# Reshaping an antibody against a cold-shock protein

A lysine, set beside a glutamate between two glycines, marked one loop of this site on a cold-shock protein from Rhodobacterales. The strands of the site mixed aromatic and acidic side chains.

Target sequence: MRAGQEVKPHPAILHGEIVELEPELGYGFLRADDGQEVYFQKDGLVTGAWADLAVGARLRFREQDGEKGPFAVDVAPAAA

Starting antibody Fv: VH: DVQLVESGGGLVQPGGSRKLSCAASGFTFSIYDMHWVRQAPEKGLEWVAYIRHNGGSIYYADTVKGRFTISRDNPKNTLFLQMTSLRSEDTAMYYCARQLWGRPRVRRALDVWGAGTTVTVSS VL: DIQLTQSPASLAVSLGQRVTISCRASESVFAYGRNALQWYQQKPGQPPKLLIYAASNLHSGVPARFSGSGSGTDFSLNIHPVEEDDIAMYFCQQGAKRRSTFGGGTKLEIK

Backbone model:
Amino acid sequence: MRAGQEVKPHPAILHGEIVELEPELGYGFLRADDGQEVYFQKDGLVTGAWADLAVGARLRFREQDGEKGPFAVDVAPAAA
Amino acid sequence: DVQLVESGGGLVQPGGSRKLSCAASGFTFSIYDMHWVRQAPEKGLEWVAYIRHNGGSIYYADTVKGRFTISRDNPKNTLFLQMTSLRSEDTAMYYCARQLWGRPRVRRALDVWGAGTTVTVSS
Amino acid sequence: DIQLTQSPASLAVSLGQRVTISCRASESVFAYGRNALQWYQQKPGQPPKLLIYAASNLHSGVPARFSGSGSGTDFSLNIHPVEEDDIAMYFCQQGAKRRSTFGGGTKLEIK
């Protein structure tokens, strides 16, 4: 366990909806079902095709804490 | 009415401890990230601490790390700052502040501030 | 930590004039698709109030005579026309990294 960091439970699987997408720049924002806005980027998408994503699409993801704040990882389309 | 009300300030001796509270009302506290910011007399603003809405991430300014602990009680709509090993340079007005949420997207803008509570560390 | 340098430290202007306050960051404040640079107004005896977020977005209820511009490391707050109600301290703030920081402040007075 590293000093200055707590060992945390593995992040829960979260769900949300894309509310903003910049397809050519490779990033977007989703609104998680708990109401939080979460940043995601093309590199975080682990299944599905980036080109198929659109505003309104449902995603599943986990949050990760980064130097620039929280962002989504393990991002994938949610079939409902 | 969105409101933040700090309490728990006062006079304390160097090396002492004090716990500040911030009562939130008029909004859904449990979905907002929260901060403490302080301001020494006649000085500028200094960011002190951050806590994510679910308590999952916590960060401190280097000047307080190891001495201050931020926490929250979401069911009670309350933010806390536990201060220990207080020094004269910790004398300040302490504000709790709400991080702006929603659209358009922002990076840690603080849209609601309390009126503050004063902590005075003197011998 | 990202250092923010404001200039000028203080200024006095006549009513109706234009004021420009500068904030320079020691490194880019662009994070997750936004310039994470905010401006606050603080009147004597009051907490700060958010004016501008993400460099150029006017916060709700703030008069249109306030505006923000810039990107990366160089940002400005503009006030035009200056009114008596604008006597205050002004602070920039970055939220681009885990540890947020504020500029040193700019005092605005009316001649």
């Amino acid at each position: 366990m590293r000093a200055g960091q707590e060992v945390k439970p593995h992040p829960a699987i979260l769900h949300g909806e894309i509310v903003e997408l910049e397809p050519e720049l490779g990033y977007g924002f989703l609104r998680a079902d708990d109401g939080q806005e979460v940043y995601f980027q093309k590199d975080g998408l682990v299944t599905g095709a980036w080109a198929d994503l659109a505003v309104g699409a449902r995603l599943r993801f986990r949050e990760q804490d980064g130097e620039k704040g929280p962002f989504a990882v393990d991002v994938a389309p949610a079939a409902a | 009415d969105v409101q933040l009300v700090e309490s728990g300030g006062g006079l304390v001796q160097p090396g002492g401890s004090r716990k500040l509270s911030c009562a939130a009302s008029g909004f859904t506290f449990s979905i907002y990230d929260m901060h403490w910011v302080r301001q020494a007399p006649e000085k500028g603003l200094e960011w002190v601490a951050y806590i994510r809405h679910n308590g999952g991430s916590i960060y401190y300014a280097d000047t307080v790390k190891g001495r201050f602990t931020i926490s929250r009680d979401n069911p009670k709509n309350t933010l806390f700052l536990q201060m220990t090993s207080l020094r004269s340079e910790d004398t300040a007005m302490y504000y709790c502040a709400r991080q702006l949420w929603g659209r358009p997207r922002v990076r840690r803008a603080l849209d609601v501030w309390g009126a503050g509570t004063t902590v005075t560390v003197s011998s | 930590d990202i250092q923010l340098t404001q200039s000028p430290a203080s200024l006095a202007v006549s009513l109706g004039q234009r004021v420009t306050i500068s904030c320079r960051a020691s490194e880019s404040v662009f994070a997750y698709g936004r310039n994470a640079l905010q401006w606050y107004q603080q009147k004597p005896g009051q907490p700060p109030k958010l004016l501008i977020y993400a460099a150029s977005n006017l916060h709700s209820g703030v008069p249109a005579r306030f505006s923000g511009s810039g990107s990366g490391t160089d940002f400005s707050l503009n006030i035009h026309p200056v009114e008596e109600d604008d006597i205050a301290m002004y602070f920039c703030q970055q939220g681009a990294k885990r540890r947020s920081t504020f500029g040193g402040g700019t005092k605005l007075e009316i001649k």

All structures and binding changes came from computation, not from the lab. Binder residues carry VH or VL, and unprefixed residues belong to the target. Numbering runs sequentially along each chain and follows no antibody scheme. Each mutant was built on, and compared with, the working design, the best one so far.

## 1. VH Y32F, R52Q, R103N and R105Q

The predicted effect of these changes on binding was detrimental. VH R52 and VH R103 had formed salt bridges with E63 and E20 respectively, VH R105 had rested on F29, and VH Y32 had grazed Q36. The mutant could not be placed reliably. Removing positive charge from an acidic site may have hurt, but no single change could be blamed.

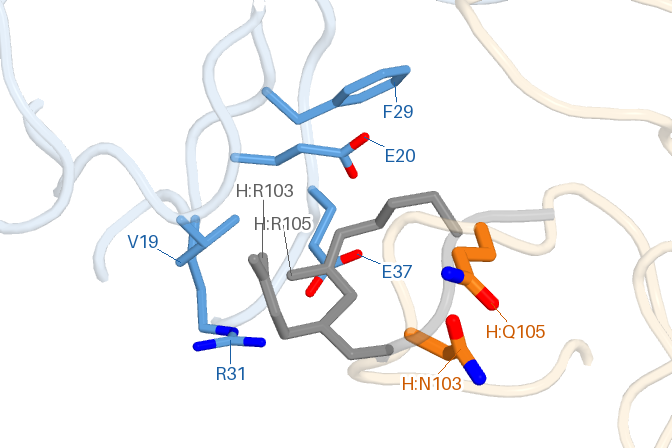
VH R105Q and R103N near target E20, F29 and E37, with old side chains gray, new ones orange and target residues blue. Throughout, dashed lines are the polar contacts of just the one model drawn; the text counts only contacts that most of the models share.

## 2. VH R52L

VH R52L was predicted to reduce binding. The CDR-H2 arginine had paired with E63 and lain against P70, and with leucine no dependable pose emerged. Leucine can pack but cannot form a salt bridge, so charge or reach probably mattered.

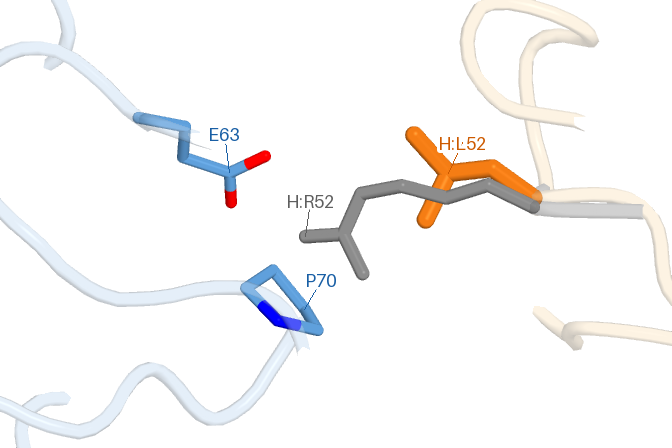
VH R52L, laid onto the earlier design's pose, beside target E63 and P70.

## 3. VH R103P

No effect on affinity was expected from VH R103P, and it was not kept. The CDR-H3 salt bridge to E20 gave way to a glancing contact with E37, and VH R105 left F29. Both lost contacts seemed dispensable here.

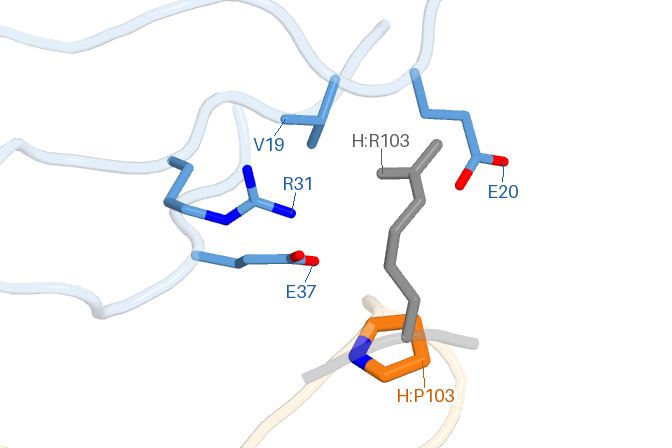
VH R103P near target V19, E20, R31 and E37.

## 4. VH G56W

As modelled, VH G56W was a large gain for binding. Glycine had offered only a backbone hydrogen bond to K8. Tryptophan hydrogen-bonded to H10 and covered H10, A12, L14 and E63, while nearby VH Y59 settled against G69 and P70. The broad indole probably buried surface that CDR-H2 had left unused. This became the working design.

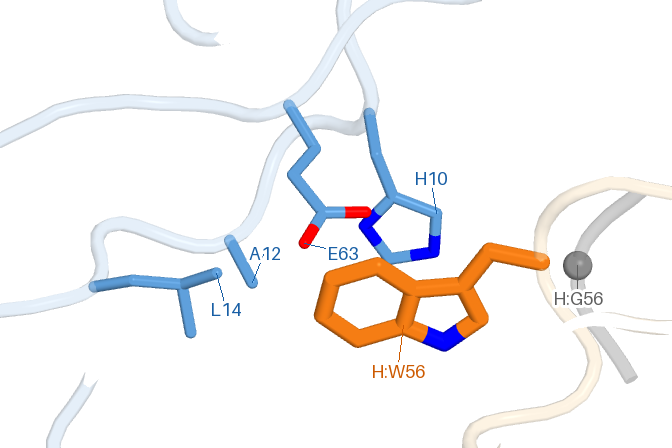
VH G56W beside target H10, A12, L14 and E63.

## 5. VH R52H and W56H

The computed effect of this pair on binding was strongly detrimental. No trustworthy pose remained. Histidine is shorter than arginine, mostly uncharged and smaller than tryptophan, so it may have preserved neither the E63 salt bridge nor the packing around H10.

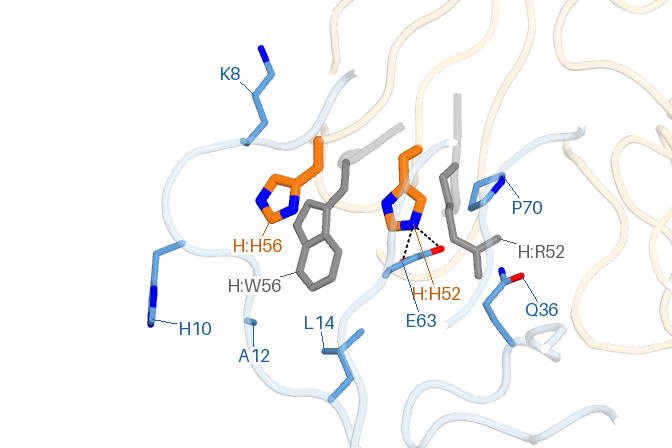
VH W56H and R52H near target H10, A12, L14, E63 and P70.

## 6. VL Y32V

VL Y32V was predicted to leave binding about the same, and was set aside. The CDR-L1 tyrosine had touched Y39 and K68, whereas valine met Y27, F29 and Y39. VH R108 gained a hydrogen bond to the K68 backbone as VL R98 lost one to the G66 backbone, apparently an even trade.

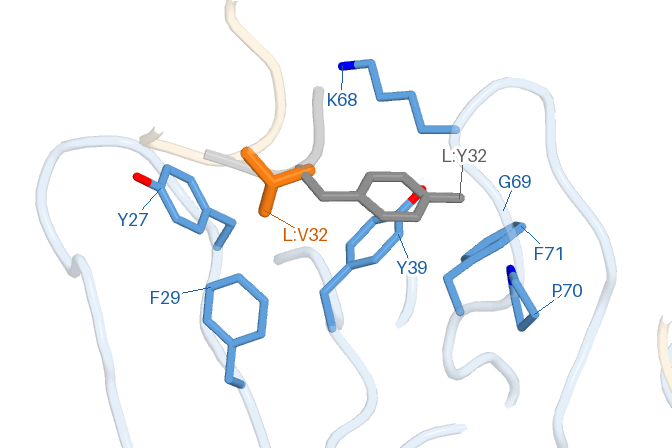
VL Y32V among target Y27, F29, Y39 and K68.

## 7. VH I31T and W101Q, VL Y32F and R98K

The expected effect of these changes on affinity was beneficial. VH Q101 hydrogen-bonded to Q36, replacing tryptophan's contacts with G35, and VH T31 retained the backbone bond to Q36. VL F32 added F29 to its packing partners Y39 and K68. VL K98 lost the bond to G66 but kept the backbone pairing with E67 and lay against it. VH P104 left F29. No change earned individual credit, and all four were carried forward.

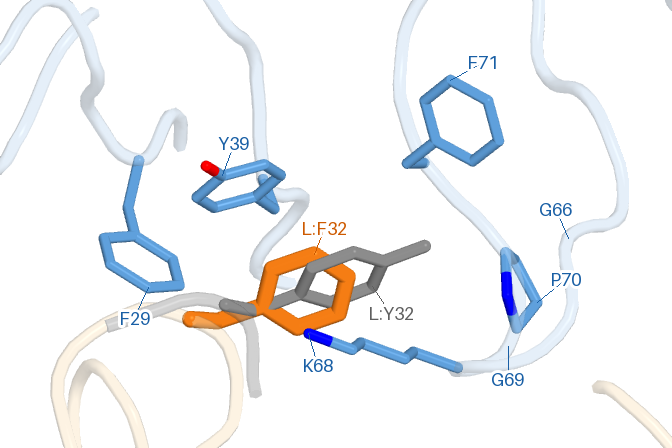
VL Y32F among target F29, Y39, K68 and F71.

## 8. VH W56L, S57K and R105L, VL A96Y

In the prediction, this set was a loss for binding. VH K57 turned a hydrogen bond with D65 into a salt bridge, and VL Y96 leaned on K68. VH L105 touched F29 and E37 but lacked arginine's bridge to E20. VH L56 held none of tryptophan's contacts, and VH R52 lost its packing on E63 and P70. The losses plausibly outweighed the additions.

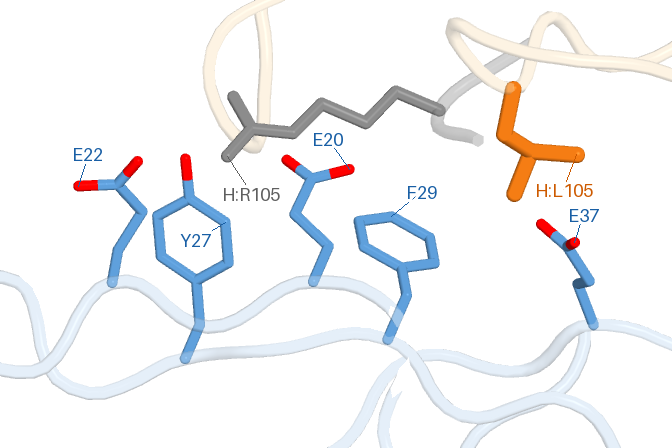
VH R105L near target E20, F29 and E37.

## 9. VH Y59V and VL F32L

The modelled effect of these two changes was detrimental to binding. VH Y59 had hydrogen-bonded to D65 and lain across D65, G69 and P70, but valine made no lasting contact. VL L32 kept F29 and Y39 while losing K68. The smaller side chains seemingly fell short of the target's lysine loop.

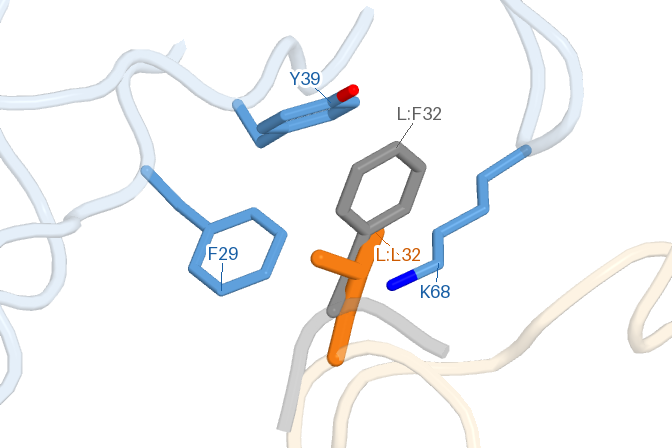
VL F32L beside target F29, Y39 and K68.

## 10. VH T31H, D33E and R52W

This trio was predicted to reduce binding sharply. VH T31 and VH D33 had both hydrogen-bonded to Q36, and the mutant found no convincing pose. A bulky, neutral replacement for VH R52 could not pair ionically with E63, a likely cause, though the CDR-H1 changes may have contributed.

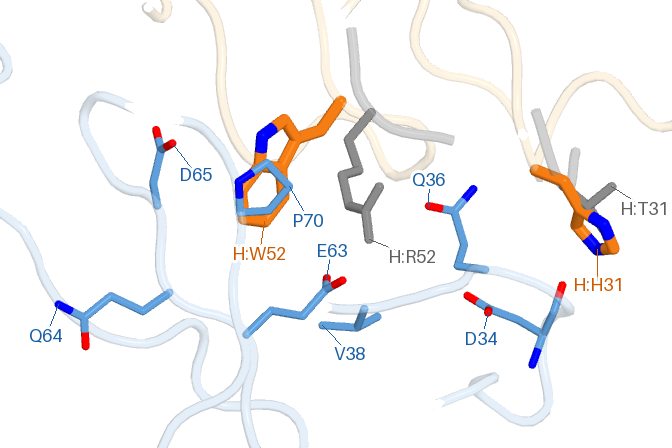
VH R52W and T31H near target D34, Q36, E63 and P70.

## 11. VH D33N, R52K, P104I and R108K

For affinity, the expected effect of this group was detrimental. VH K52 preserved the E63 salt bridge but not arginine's packing on E63 and P70, hinting that charge alone was insufficient. VH N33 still bonded to Q36, VH I104 gained packing on V19, E20, F29 and E37, and VH K108 lost faint loop contacts. Elsewhere, VH Y59 left G69 and P70, and VH Q101 released Q36, so the cause remained uncertain.

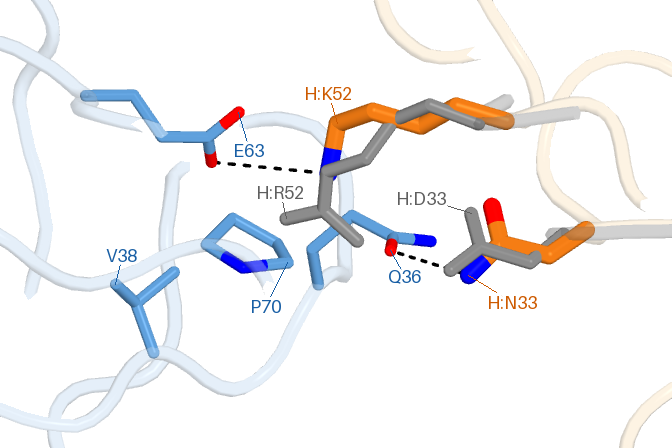
VH R52K and D33N near target Q36, V38, E63 and P70.

## 12. VH D33R and R52M, VL K98R

As computed, these changes were a large loss for binding. The complex could not be modelled with confidence. VL R98 had been accommodated earlier, so suspicion fell on removing the charged partner of E63 and reversing the charge beside Q36.

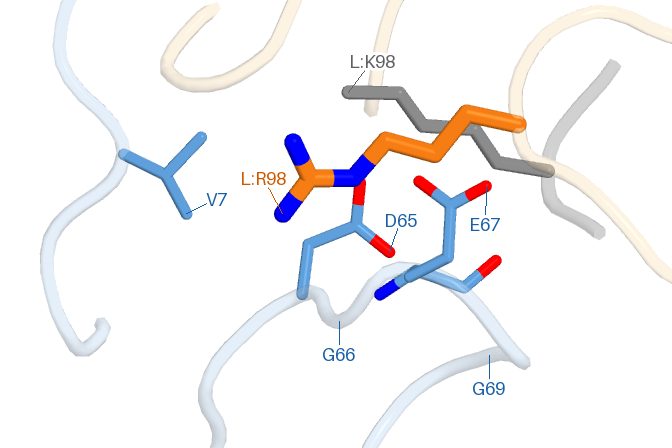
VL K98R near target D65, G66 and E67.

## 13. VH D33L and VL F32K

The predicted effect of this pair on binding was unfavorable. VL K32 kept the packing partners of phenylalanine and added hydrogen bonds to the K68 and P70 backbones. VH L33 touched Q36 without bonding to it, and the hydrogen bonds from VH Q101 to Q36 and VH W56 to H10 disappeared. Depriving the Q36 amide of polar partners may have been costly, as may placing a charge beside aromatic rings.

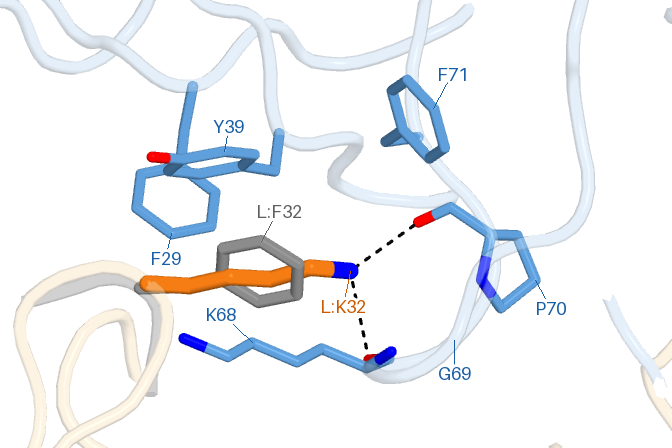
VL F32K among target F29, Y39, K68 and P70.

## 14. VH S57L and R103Q

Together, these changes were predicted to enhance binding. VH L57 exchanged serine's hydrogen bond to D65 for packing on D65 and P70, while VL K98 gained a salt bridge to D65. VH W56 traded its H10 hydrogen bond and A12 contact for a bond to E63 and packing on Q64. VH position 103 had little contact before or after, making leucine the likelier, though unproven, contributor. Both changes entered the working design.

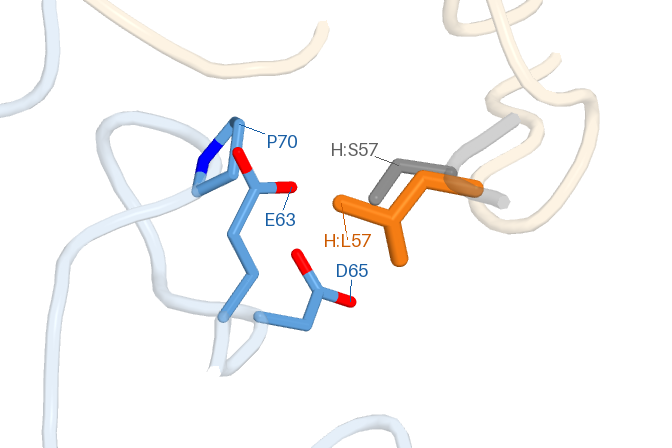
VH S57L beside target E63, D65 and P70.

## 15. VH P104S and V106S, VL K97Y

The expected effect of this set on affinity was beneficial. Where proline had made no stable contact, VH S104 hydrogen-bonded to E20, touched F29 and formed a backbone bond to E37. Serine brings a hydroxyl and a backbone NH that proline lacks, which may suit this acidic patch. VL Y97 lay against K68, while VH S106 stayed clear of the target. VL F30 gained a backbone bond to K68, VL F32 exchanged F29 for F71, and VH R105 lost its E20 bridge. All three changes were kept, their shares unresolved.

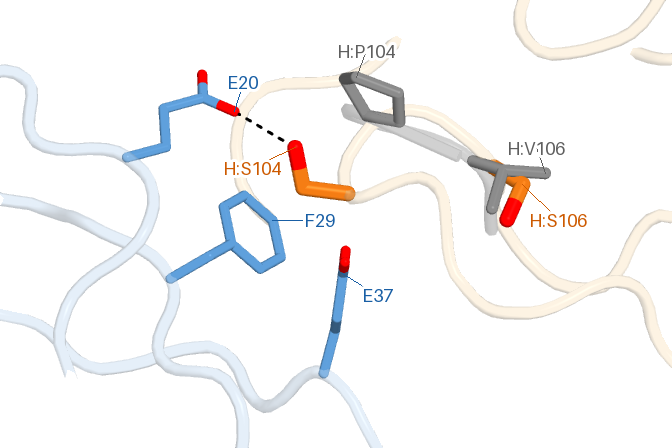
VH P104S and V106S near target E20, F29 and E37, with the old binder laid onto the new pose.

## 16. VH Y50F and L57A, VL R34L

As modelled, this combination was a loss for binding. VL L34 gave up arginine's salt bridge to E20 and packing on F29. VH A57 merely brushed P70, and VH F50 lost a marginal contact there. VH R105 regained E20 and VH W56 reached P70, apparently without making up the difference.

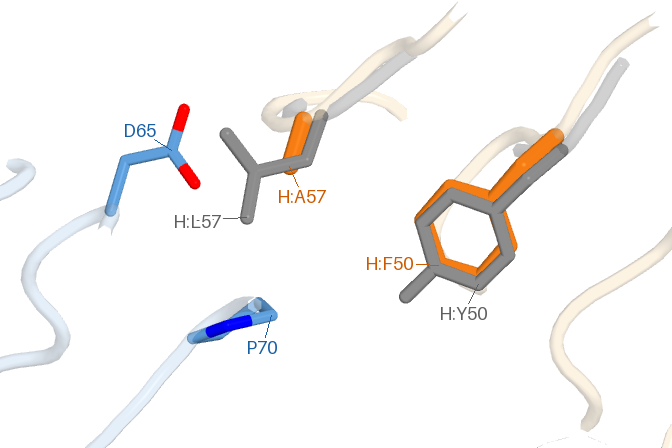
VH L57A and Y50F beside target D65 and P70.

## The resulting design

Mutant 15 was the best overall, with a confidently modelled interface and far better predicted binding than the start. It carried VH I31T, G56W, S57L, W101Q, R103Q, P104S and V106S, plus VL Y32F, K97Y and R98K.

Final sequence: VH: DVQLVESGGGLVQPGGSRKLSCAASGFTFSTYDMHWVRQAPEKGLEWVAYIRHNGWLIYYADTVKGRFTISRDNPKNTLFLQMTSLRSEDTAMYYCARQLQGQSRSRRALDVWGAGTTVTVSS VL: DIQLTQSPASLAVSLGQRVTISCRASESVFAFGRNALQWYQQKPGQPPKLLIYAASNLHSGVPARFSGSGSGTDFSLNIHPVEEDDIAMYFCQQGAYKRSTFGGGTKLEIK

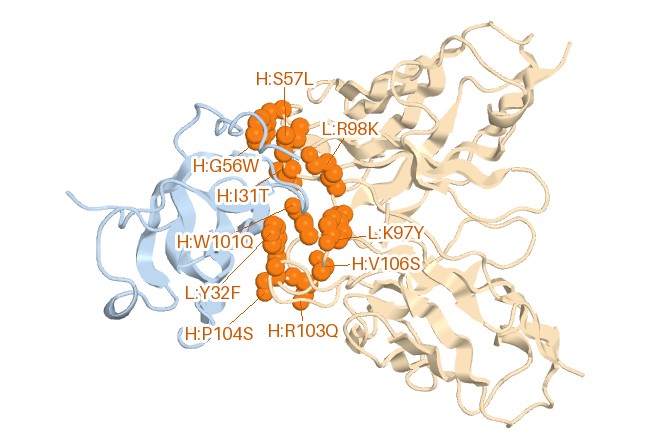
The whole final complex, with the target pale blue, the binder pale orange and side chains that differ from the start as orange spheres.

## What this target wanted

The predictions favored an interface built around CDR-H2: arginine at VH 52 against E63 and P70, and tryptophan at VH 56 over H10 and E63. Single changes supported both choices. Combined changes also pointed to leucine at VH 57 and tyrosine at VH 59, beside D65.

Less directly, the predictions favored polar side chains at VH 33 and 101 near Q36, serine at VH 104 and arginine at VL 34 for E20, and aromatic rings at VL 32 and 97 around K68. Valine was tolerated at VL 32, and VH 103 did not need its charge.

They argued against replacing VH R52, since every mutant that did so fared worse, even with lysine. Mutants that shrank the CDR-H2 packing residues or replaced VH D33 also lost predicted affinity, always alongside other changes and sometimes despite new contacts elsewhere.